An arginine near the end of a helix is the most distinctive residue at this site on an acylphosphatase from an unclassified gammaproteobacterium. The binder is an antibody Fv. All structures and outcomes here are computed, not measured in an assay.

Target sequence: MSNKTVYGWVAGRVQGVAYRASMQQEAHRLELTGWVQNLPDGRVEFLACGLGDHVDHLVQWARQGPTFARVDQLHDEERPFQDLGSFEVRR

Starting design: VH: EVQLVESGGGLVQPGGSLRLSCAASGFTFSDAEIHWVRQAPGKGLEWVARILIPLSLPRYADSVKGRFTISADTSKNTAYLQMNSLRAEDTAVYYCARLGDPNDPNGFVLAYWGQGTLVTVSS VL: DIQMTQSPSSLSASVGDRVTITCRASQDLGPDDESAIAWYQQKPGKAPKLLIYWASNLESGVPSRFSGSGSGTDFTLTISSLQPEDFATYYCQQYLKLPFTFGQGTKVEIK

A model of the two together, with the target as the first chain:
């Protein structure tokens, strides 16, 4: 099973709704590394690294997000694999 | 309604084996994450293992790694804990538990628990 | 592994008393309302029951006399007016990462 790295972002009502903390927990249960952070324009961006099937599940989760989020758009793109040590919420 | 029903506990000698079952209903089992948590008599709670069912992704506490195997059978809506090379310190009530639904606010916490099944490892 | 330390180990209180139980994590569990900590109630012979998650969020069906607070590494469960049915052992638990770990428990006894 091959590793991959995905960069993505979501747009909509995605800040102030625990999106970053929830993504960190989802990434932990999927055993992924990477990061998630708010963008100044109201989007949330992320990088997810790990086994390809696990990364795909995170991206699928990201389309819905936590209960109070409304995800209007999602963008994802594959990137060269990166080996990160943890999944961090960046401020 | 979410239900988790453990069975298969009993008395077993050290070095023996036992398989616990966790029969599930009231939710989509194939999407779930199932955990086992144990409690020795008069003691606190100790996390034992989990399986993330959609990925067949198990994880174990160091104290049981190599001796216990968690699995799930989606055709029977049942999770299992195969316990081999049992020791006296494995004596406990074993609880099956489930995280909340992934998008719910309680989606990352053990929100649903079974009644427990007692395993006694004794000569 | 993240260690969870509860205080006190036991306490005795009267019906109507305000009860406070504390829990310390060996690592930061996240900011304010995003801390990955839960509180459980367990009565003898029964499974644990979820009371609080994300440090301060009350699980559905749990009486409003239960509340949680804290951030970072220090957390508190409060029962504002102790009732006879609150006689139980209480556990904190971190779910930031595996292995999930629990405090050693606090037994609350009615005088």
């Amino acid at each position: 099973m091959s590793n991959k790295t995905v960069y993505g972002w979501v747009a909509g009502r995605v800040q102030g709704v625990a999106y970053r903390a929830s993504m960190q927990q989802e990434a932990h249960r999927l055993e992924l590394t990477g990061w998630v952070q708010n963008l100044p324009d109201g989007r949330v961006e992320f990088l997810a690294c790990g086994l390809g099937d696990h990364v795909d599940h995170l991206v699928q989760w990201a389309r819905q997000g936590p209960t109070f989020a409304r995800v209007d758009q999602l963008h994802d793109e594959e990137r060269p694999f990166q080996d990160l040590g943890s999944f961090e919420v960046r401020r | 309604e979410v239900q988790l029903v453990e069975s298969g506990g009993g008395l077993v000698q050290p070095g023996g084996s036992l398989r616990l079952s966790c029969a599930a209903s009231g939710f989509t089992f194939s999407d779930a994450e199932i955990h086992w948590v144990r409690q020795a008599p008069g003691k606190g709670l100790e996390w034992v293992a989990r399986i993330l069912i959609p990925l067949s992704l198990p994880r174990y506490a160091d104290s049981v790694k190599g001796r216990f195997t968690i699995s799930a059978d989606t055709s029977k809506n049942t999770a299992y804990l195969q316990m081999n090379s049992l020791r006296a310190e494995d004596t406990a009530v074993y609880y099956c538990a489930r995280l909340g639904d992934p998008n719910d606010p309680n989606g990352f916490v053990l929100a649903y628990w079974g009644q427990g099944t007692l395993v006694t490892v004794s000569s | 592994d993240i260690q969870m330390t509860q205080s006190p180990s036991s306490l005795s209180a009267s019906v109507g008393d305000r009860v406070t139980i504390t829990c310390r994590a060996s690592q930061d569990l996240g900011p304010d309302d995003e801390s990955a900590i839960a509180w459980y109630q367990q009565k003898p012979g029964k499974a644990p029951k979820l009371l609080i998650y994300w440090a301060s969020n009350l699980e559905s069906g749990v009486p409003s006399r239960f509340s949680g607070s804290g951030s970072g590494t220090d957390f508190t469960l409060t029962i504002s007016s102790l009732q006879p049915e609150d006689f139980a052992t209480y556990y904190c638990q971190q779910y930031l990462k595996l292995p999930f770990t629990f405090g050693q428990g606090t037994k609350v006894e009615i005088k």

Numbering is sequential along each chain. HC and LC mark the binder's heavy and light chains; unprefixed residues belong to the target. Initially, that arginine, R29, pairs with HC E33 and packs against HC L52 and HC F108, while nearby E31 pairs with HC R50 and HC R59.

## Trial 1

HC P58->T changes a CDR-H2 residue with no consistent contact, and LC E34->F replaces a CDR-L1 glutamate resting on A21. The mutant looks like an improvement in predicted binding and becomes the running best. LC F34 covers A18 and A21, HC T58 grazes E31, and HC L57 gains L30. Added nonpolar packing may help, though neither substitution is isolated.

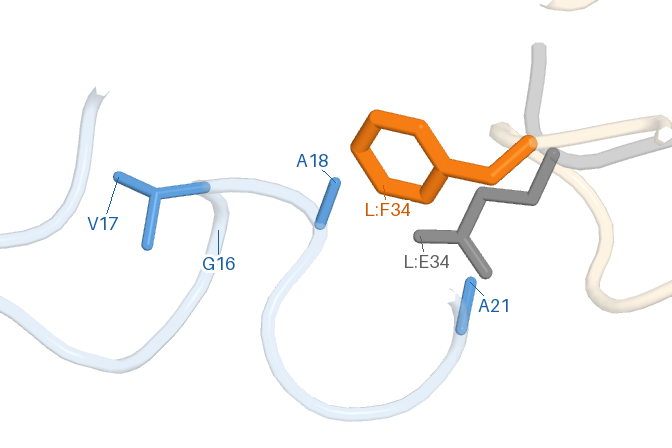
LC E34->F beside G16, V17, A18 and A21, with the old side chain gray, the new one orange and target residues blue. In every panel, a dashed line is a polar contact in that particular model; the text follows the consensus of the predictions, so the two can differ.

## Trial 2

HC L52->I, HC L57->I and HC R59->K all lie in CDR-H2. HC L52 grazes R29 and L30, HC L57 packs against L30, E31 and H54, and HC R59 pairs with E31. The substitutions are predicted to destabilize the complex greatly. HC I52 packs on R29, but HC I57 loses E31 and HC K59 forms no salt bridge. Lysine keeps the charge but may lack the reach to hold E31.

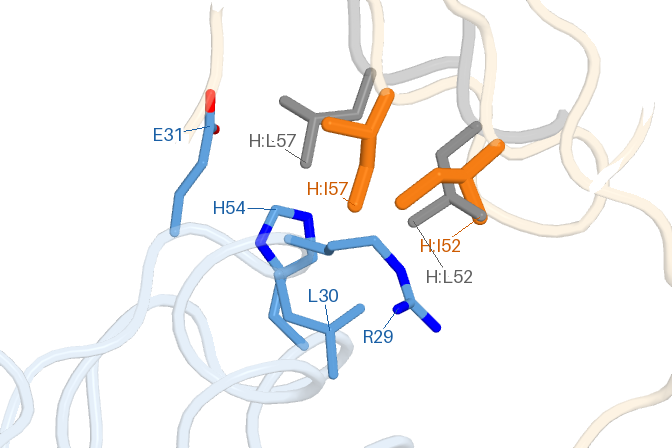
HC L57->I and HC L52->I with R29, L30, E31 and H54.

## Trial 3

HC L55->G removes a CDR-H2 side chain lying on H54 and H57. HC F108->N replaces the CDR-H3 ring spanning S22, Q25, E26 and R29, and LC F34->Y adds a hydroxyl by A18 and A21. The prediction is sharply reduced binding. No reliable pose emerges, so new contacts are unknown; losing two large hydrophobic side chains is a plausible cause.

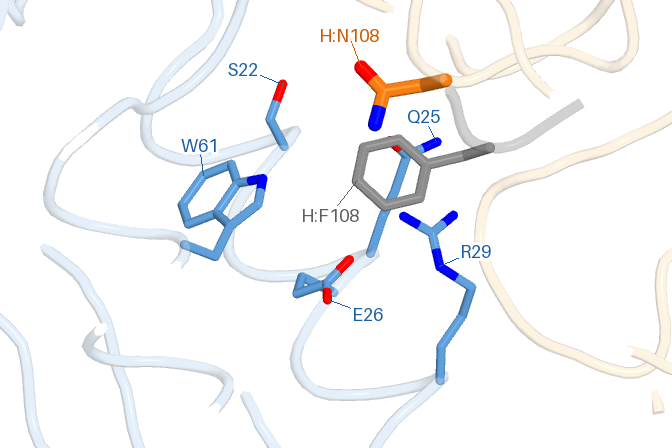
HC F108->N with S22, Q25, E26, R29 and W61.

## Trial 4

HC N103->R replaces a CDR-H3 residue that packs on Q64 and hydrogen-bonds to G65 and T67. LC L96->Y changes a CDR-L3 residue whose backbone bonds to H28. Affinity is estimated to be higher than that of the running best, and both are kept. HC R103 retains Q64 and a backbone bond to T67, but loses G65. LC Y96 keeps the H28 bond, packs on Q24 and H28, and hydrogen-bonds to Q24. A ring bearing a hydroxyl suits this polar helix face and may account for the gain, although HC L55 also picks up D53, and LC K97 reaches H28.

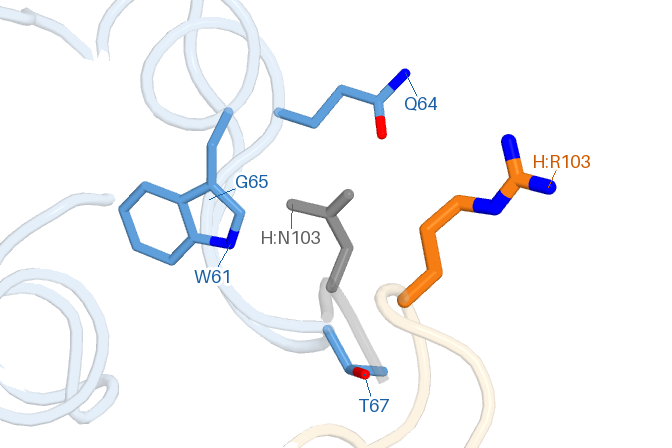
HC N103->R with W61, Q64, G65 and T67.

## Trial 5

HC E33->I replaces the CDR-H1 salt-bridge partner of R29, and LC A36->G trims a CDR-L1 residue grazing Q25. The pair renders the binder far less potent in the model. HC I33 packs on R29 but cannot balance its charge, probably the main cost. LC G36 still grazes Q25, while LC Y95 loses its backbone bond there.

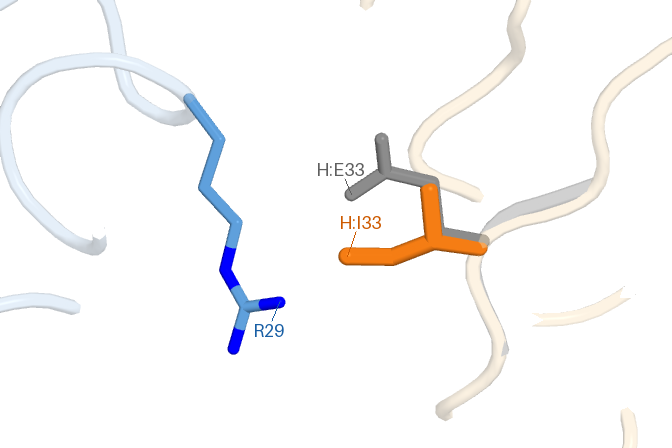
HC E33->I with R29.

## Trial 6

HC L57->A shortens the leucine on L30, E31 and H54; HC L99->Q changes a CDR-H3 residue grazing R29; and HC F108->K replaces the ring on the helix. Computed binding appears severely compromised. HC A57 only brushes H54, and HC Q99 remains marginal. HC K108 touches Q25 and pairs with E26, but brings positive charge close to R29. Repulsion and lost packing likely outweigh the new salt bridge.

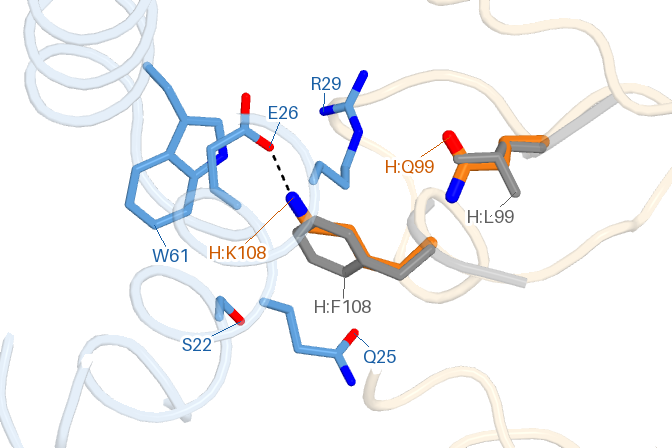
HC F108->K and HC L99->Q with S22, Q25, E26, R29 and W61.

## Trial 7

HC D104->H changes a CDR-H3 residue grazing T67, and LC P31->I replaces a CDR-L1 proline packed on A21 and V89. The mutant looks like a step backward in predicted binding. HC H104 stays peripheral, while LC I31 trades V89 for Q24 and Q25. LC D32 and LC D33 gain contacts near the target's C-terminus, but LC Y96 loses Q24 and HC P105 loses T67. The isoleucine may displace the tyrosine.

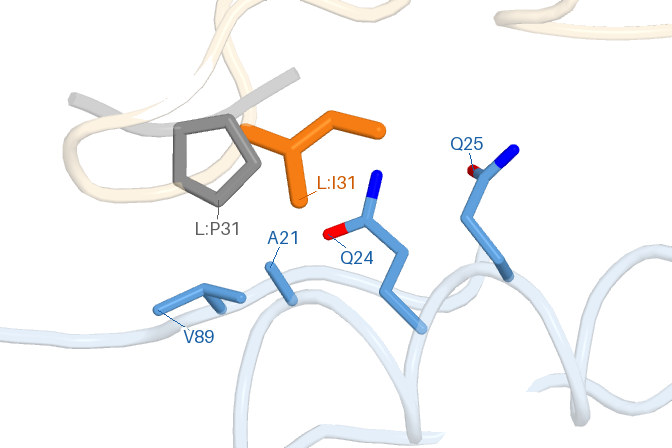
LC P31->I with A21, Q24, Q25 and V89.

## Trial 8

HC F108->I and LC P31->Y replace the ring over R29 and the proline on A21 and V89. The modelled complex is strongly destabilized. HC I108 retains only Q25, and LC Y31 only A21; LC W54 loses Q25 and LC K97 loses H28. Hydrophobicity alone seems insufficient at HC 108, where a flat ring covers more of the helix.

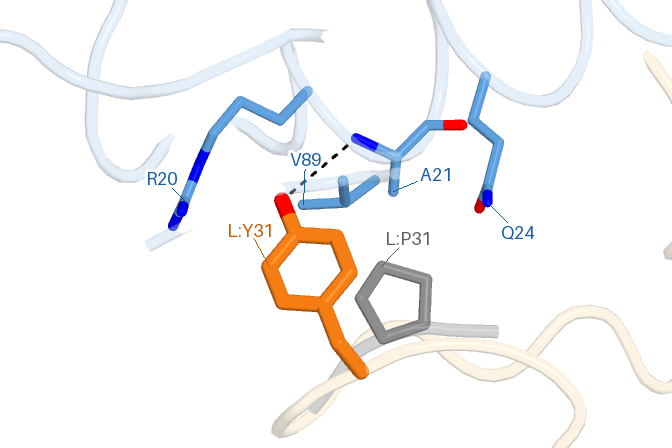
LC P31->Y with R20, A21, Q24 and V89.

## Trial 9

LC P31->F replaces the same proline, and LC F34->L the ring on A18 and A21. The predicted effect is reduced binding. LC F31 spreads over A21, Q24, Q25 and H28 but leaves V89, and LC L34 keeps only A21. LC Y96 again loses Q24, suggesting that the two LC rings compete for one surface.

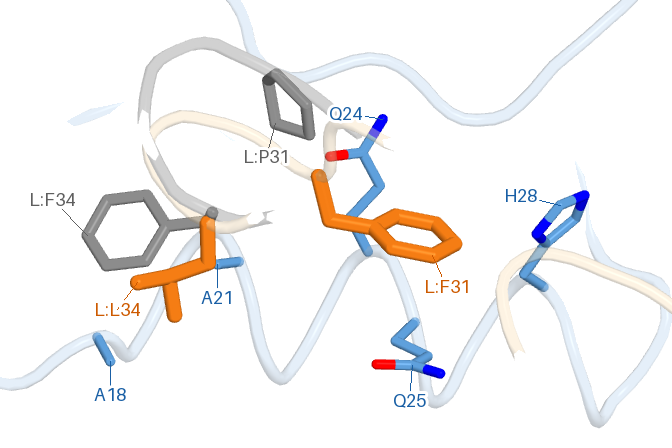
LC P31->F and LC F34->L with A18, A21, Q24, Q25 and H28, the old binder superposed on the new pose.

## Trial 10

HC L57->R puts a charge on the residue contacting L30, E31 and H54, and LC A36->V enlarges the alanine grazing Q25. Estimated affinity is lower than that of the running best. HC R57 pairs with E31 but loses L30, while LC V36 packs on Q25 and LC W54 leaves it. With two arginines already serving E31, a third may not repay the lost packing.

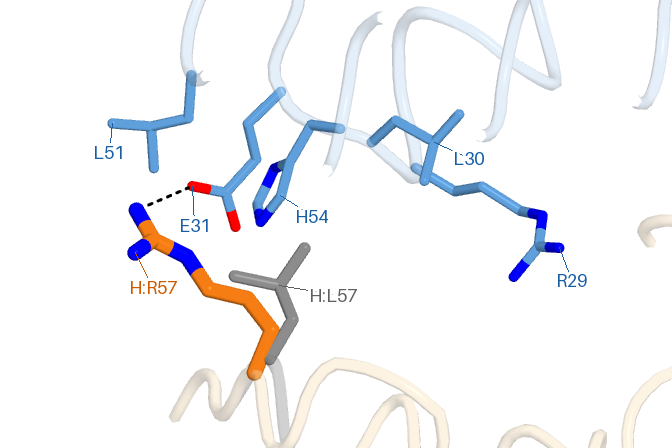
HC L57->R with R29, L30, E31, L51 and H54.

## Trial 11

HC F108->D replaces the ring on the helix, and LC Y95->D changes a CDR-L3 residue whose backbone bonds to Q25. Together they render the binder much less potent in prediction. The model finds no dependable pose. Losing two aromatic side chains and placing an acid near E26 could both contribute.

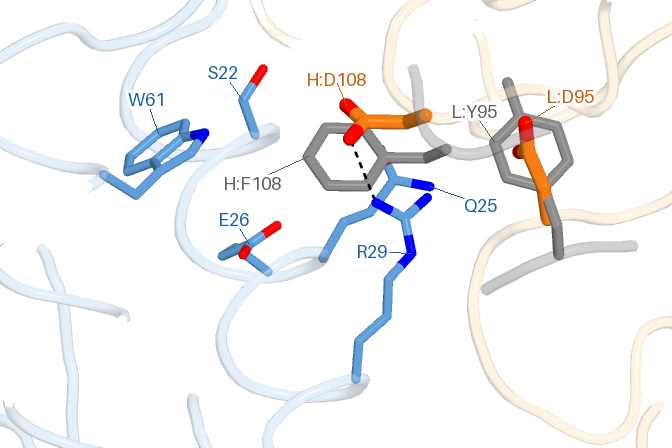
HC F108->D and LC Y95->D with S22, Q25, E26, R29 and W61.

## Trial 12

HC L57->K, LC P31->V and LC Y95->E alter the leucine by L30 and E31, the proline on A21 and V89, and the tyrosine at Q25. Modelled binding appears heavily compromised. HC K57 pairs with E31 but loses L30, and LC E95 keeps the backbone bond. LC V31 leaves V89 for Q24 and Q25, while LC Y96 loses Q24 and its bond to H28. The unfavorable exchanges of trials 7 and 10 seem to combine here.

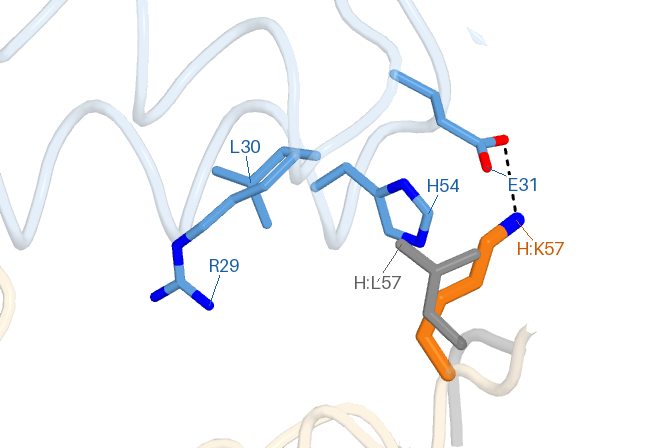
HC L57->K with R29, L30, E31 and H54.

## Trial 13

LC D32->S removes a CDR-L1 salt bridge to R91, and LC F34->L replaces the ring on A18 and A21. Predicted binding is about the same, and the running best stays. LC S32 makes no lasting contact, while LC L34 covers both alanines. Neither that salt bridge nor the ring seems essential, which points to the proline substitution as the likelier problem in trial 9.

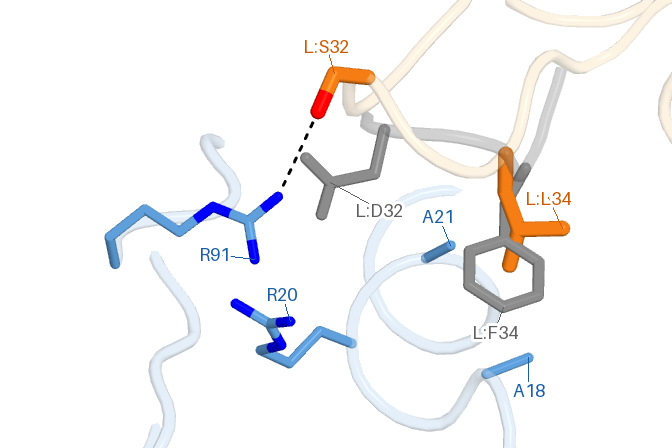
LC F34->L and LC D32->S with A18, R20, A21 and R91.

## Trial 14

HC E33->M, LC F34->T and LC Y95->H replace the partner of R29, the ring on the alanines and the tyrosine bonded to Q25. The computed complex is far less stable. HC M33 packs on R29 without a salt bridge, LC T34 keeps only A21, and LC H95 merely brushes Q25. As in trial 5, both the R29 ion pair and the Q25 backbone bond vanish, and either loss may matter.

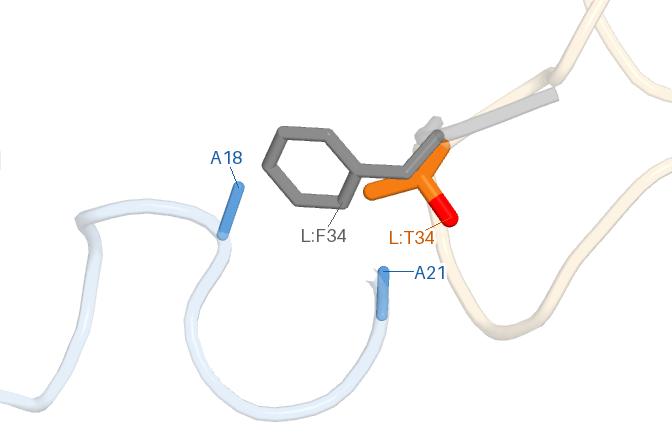
LC F34->T with A18 and A21.

## Trial 15

HC G100->A and HC V109->T change CDR-H3 residues with no consistent target contact, and LC F34->E restores the starting residue by A18 and A21. The prediction is enhanced binding, and all three are kept. HC A100 and HC T109 still make no steady contact, and LC E34 touches only A21. However, HC P102 now packs on E26 and R29, and HC E33 adds packing to its salt bridge, while HC F108 leaves S22. CDR-H3 may settle better around R29, though direct contacts do not explain the gain.

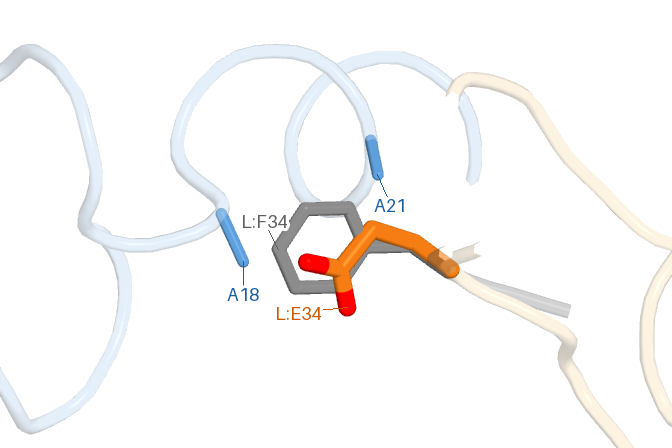
LC F34->E with A18 and A21.

## The resulting design

The best design overall comes from trial 15. It differs from the start by HC P58->T, HC G100->A, HC N103->R, HC V109->T and LC L96->Y, and has a confidently modelled interface with far better predicted binding.

Final design: VH: EVQLVESGGGLVQPGGSLRLSCAASGFTFSDAEIHWVRQAPGKGLEWVARILIPLSLTRYADSVKGRFTISADTSKNTAYLQMNSLRAEDTAVYYCARLADPRDPNGFTLAYWGQGTLVTVSS VL: DIQMTQSPSSLSASVGDRVTITCRASQDLGPDDESAIAWYQQKPGKAPKLLIYWASNLESGVPSRFSGSGSGTDFTLTISSLQPEDFATYYCQQYYKLPFTFGQGTKVEIK

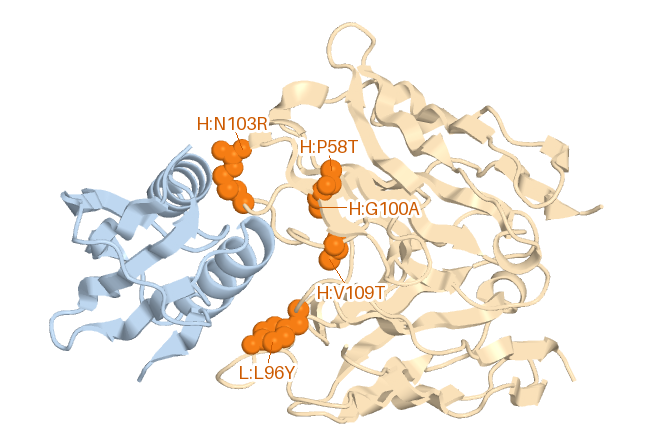
The final complex, with the target pale blue, the binder pale orange and side chains that differ from the start as orange spheres.

## What the target wants

Because substitutions come in groups, preferences at single positions are inferences. The predictions favor enclosing R29 with an acid at HC 33, a phenylalanine at HC 108 and packing from HC L52 and HC P102. Around E31, they favor arginines at HC 50 and HC 59, with leucines at HC 55 and HC 57 covering H54 and its neighbors. On the polar helix face, they favor tyrosine at LC 96 against Q24 and H28, the LC Y95 backbone bond to Q25, and a compact proline at LC 31. HC R103 and HC P105 hold the edge at Q64 and T67, while LC 32 and LC 34 appear more tolerant.

The predictions disfavor neutralizing HC E33, removing the HC F108 ring, crowding LC Y96 from LC 31, and trading leucine packing for extra salt bridges.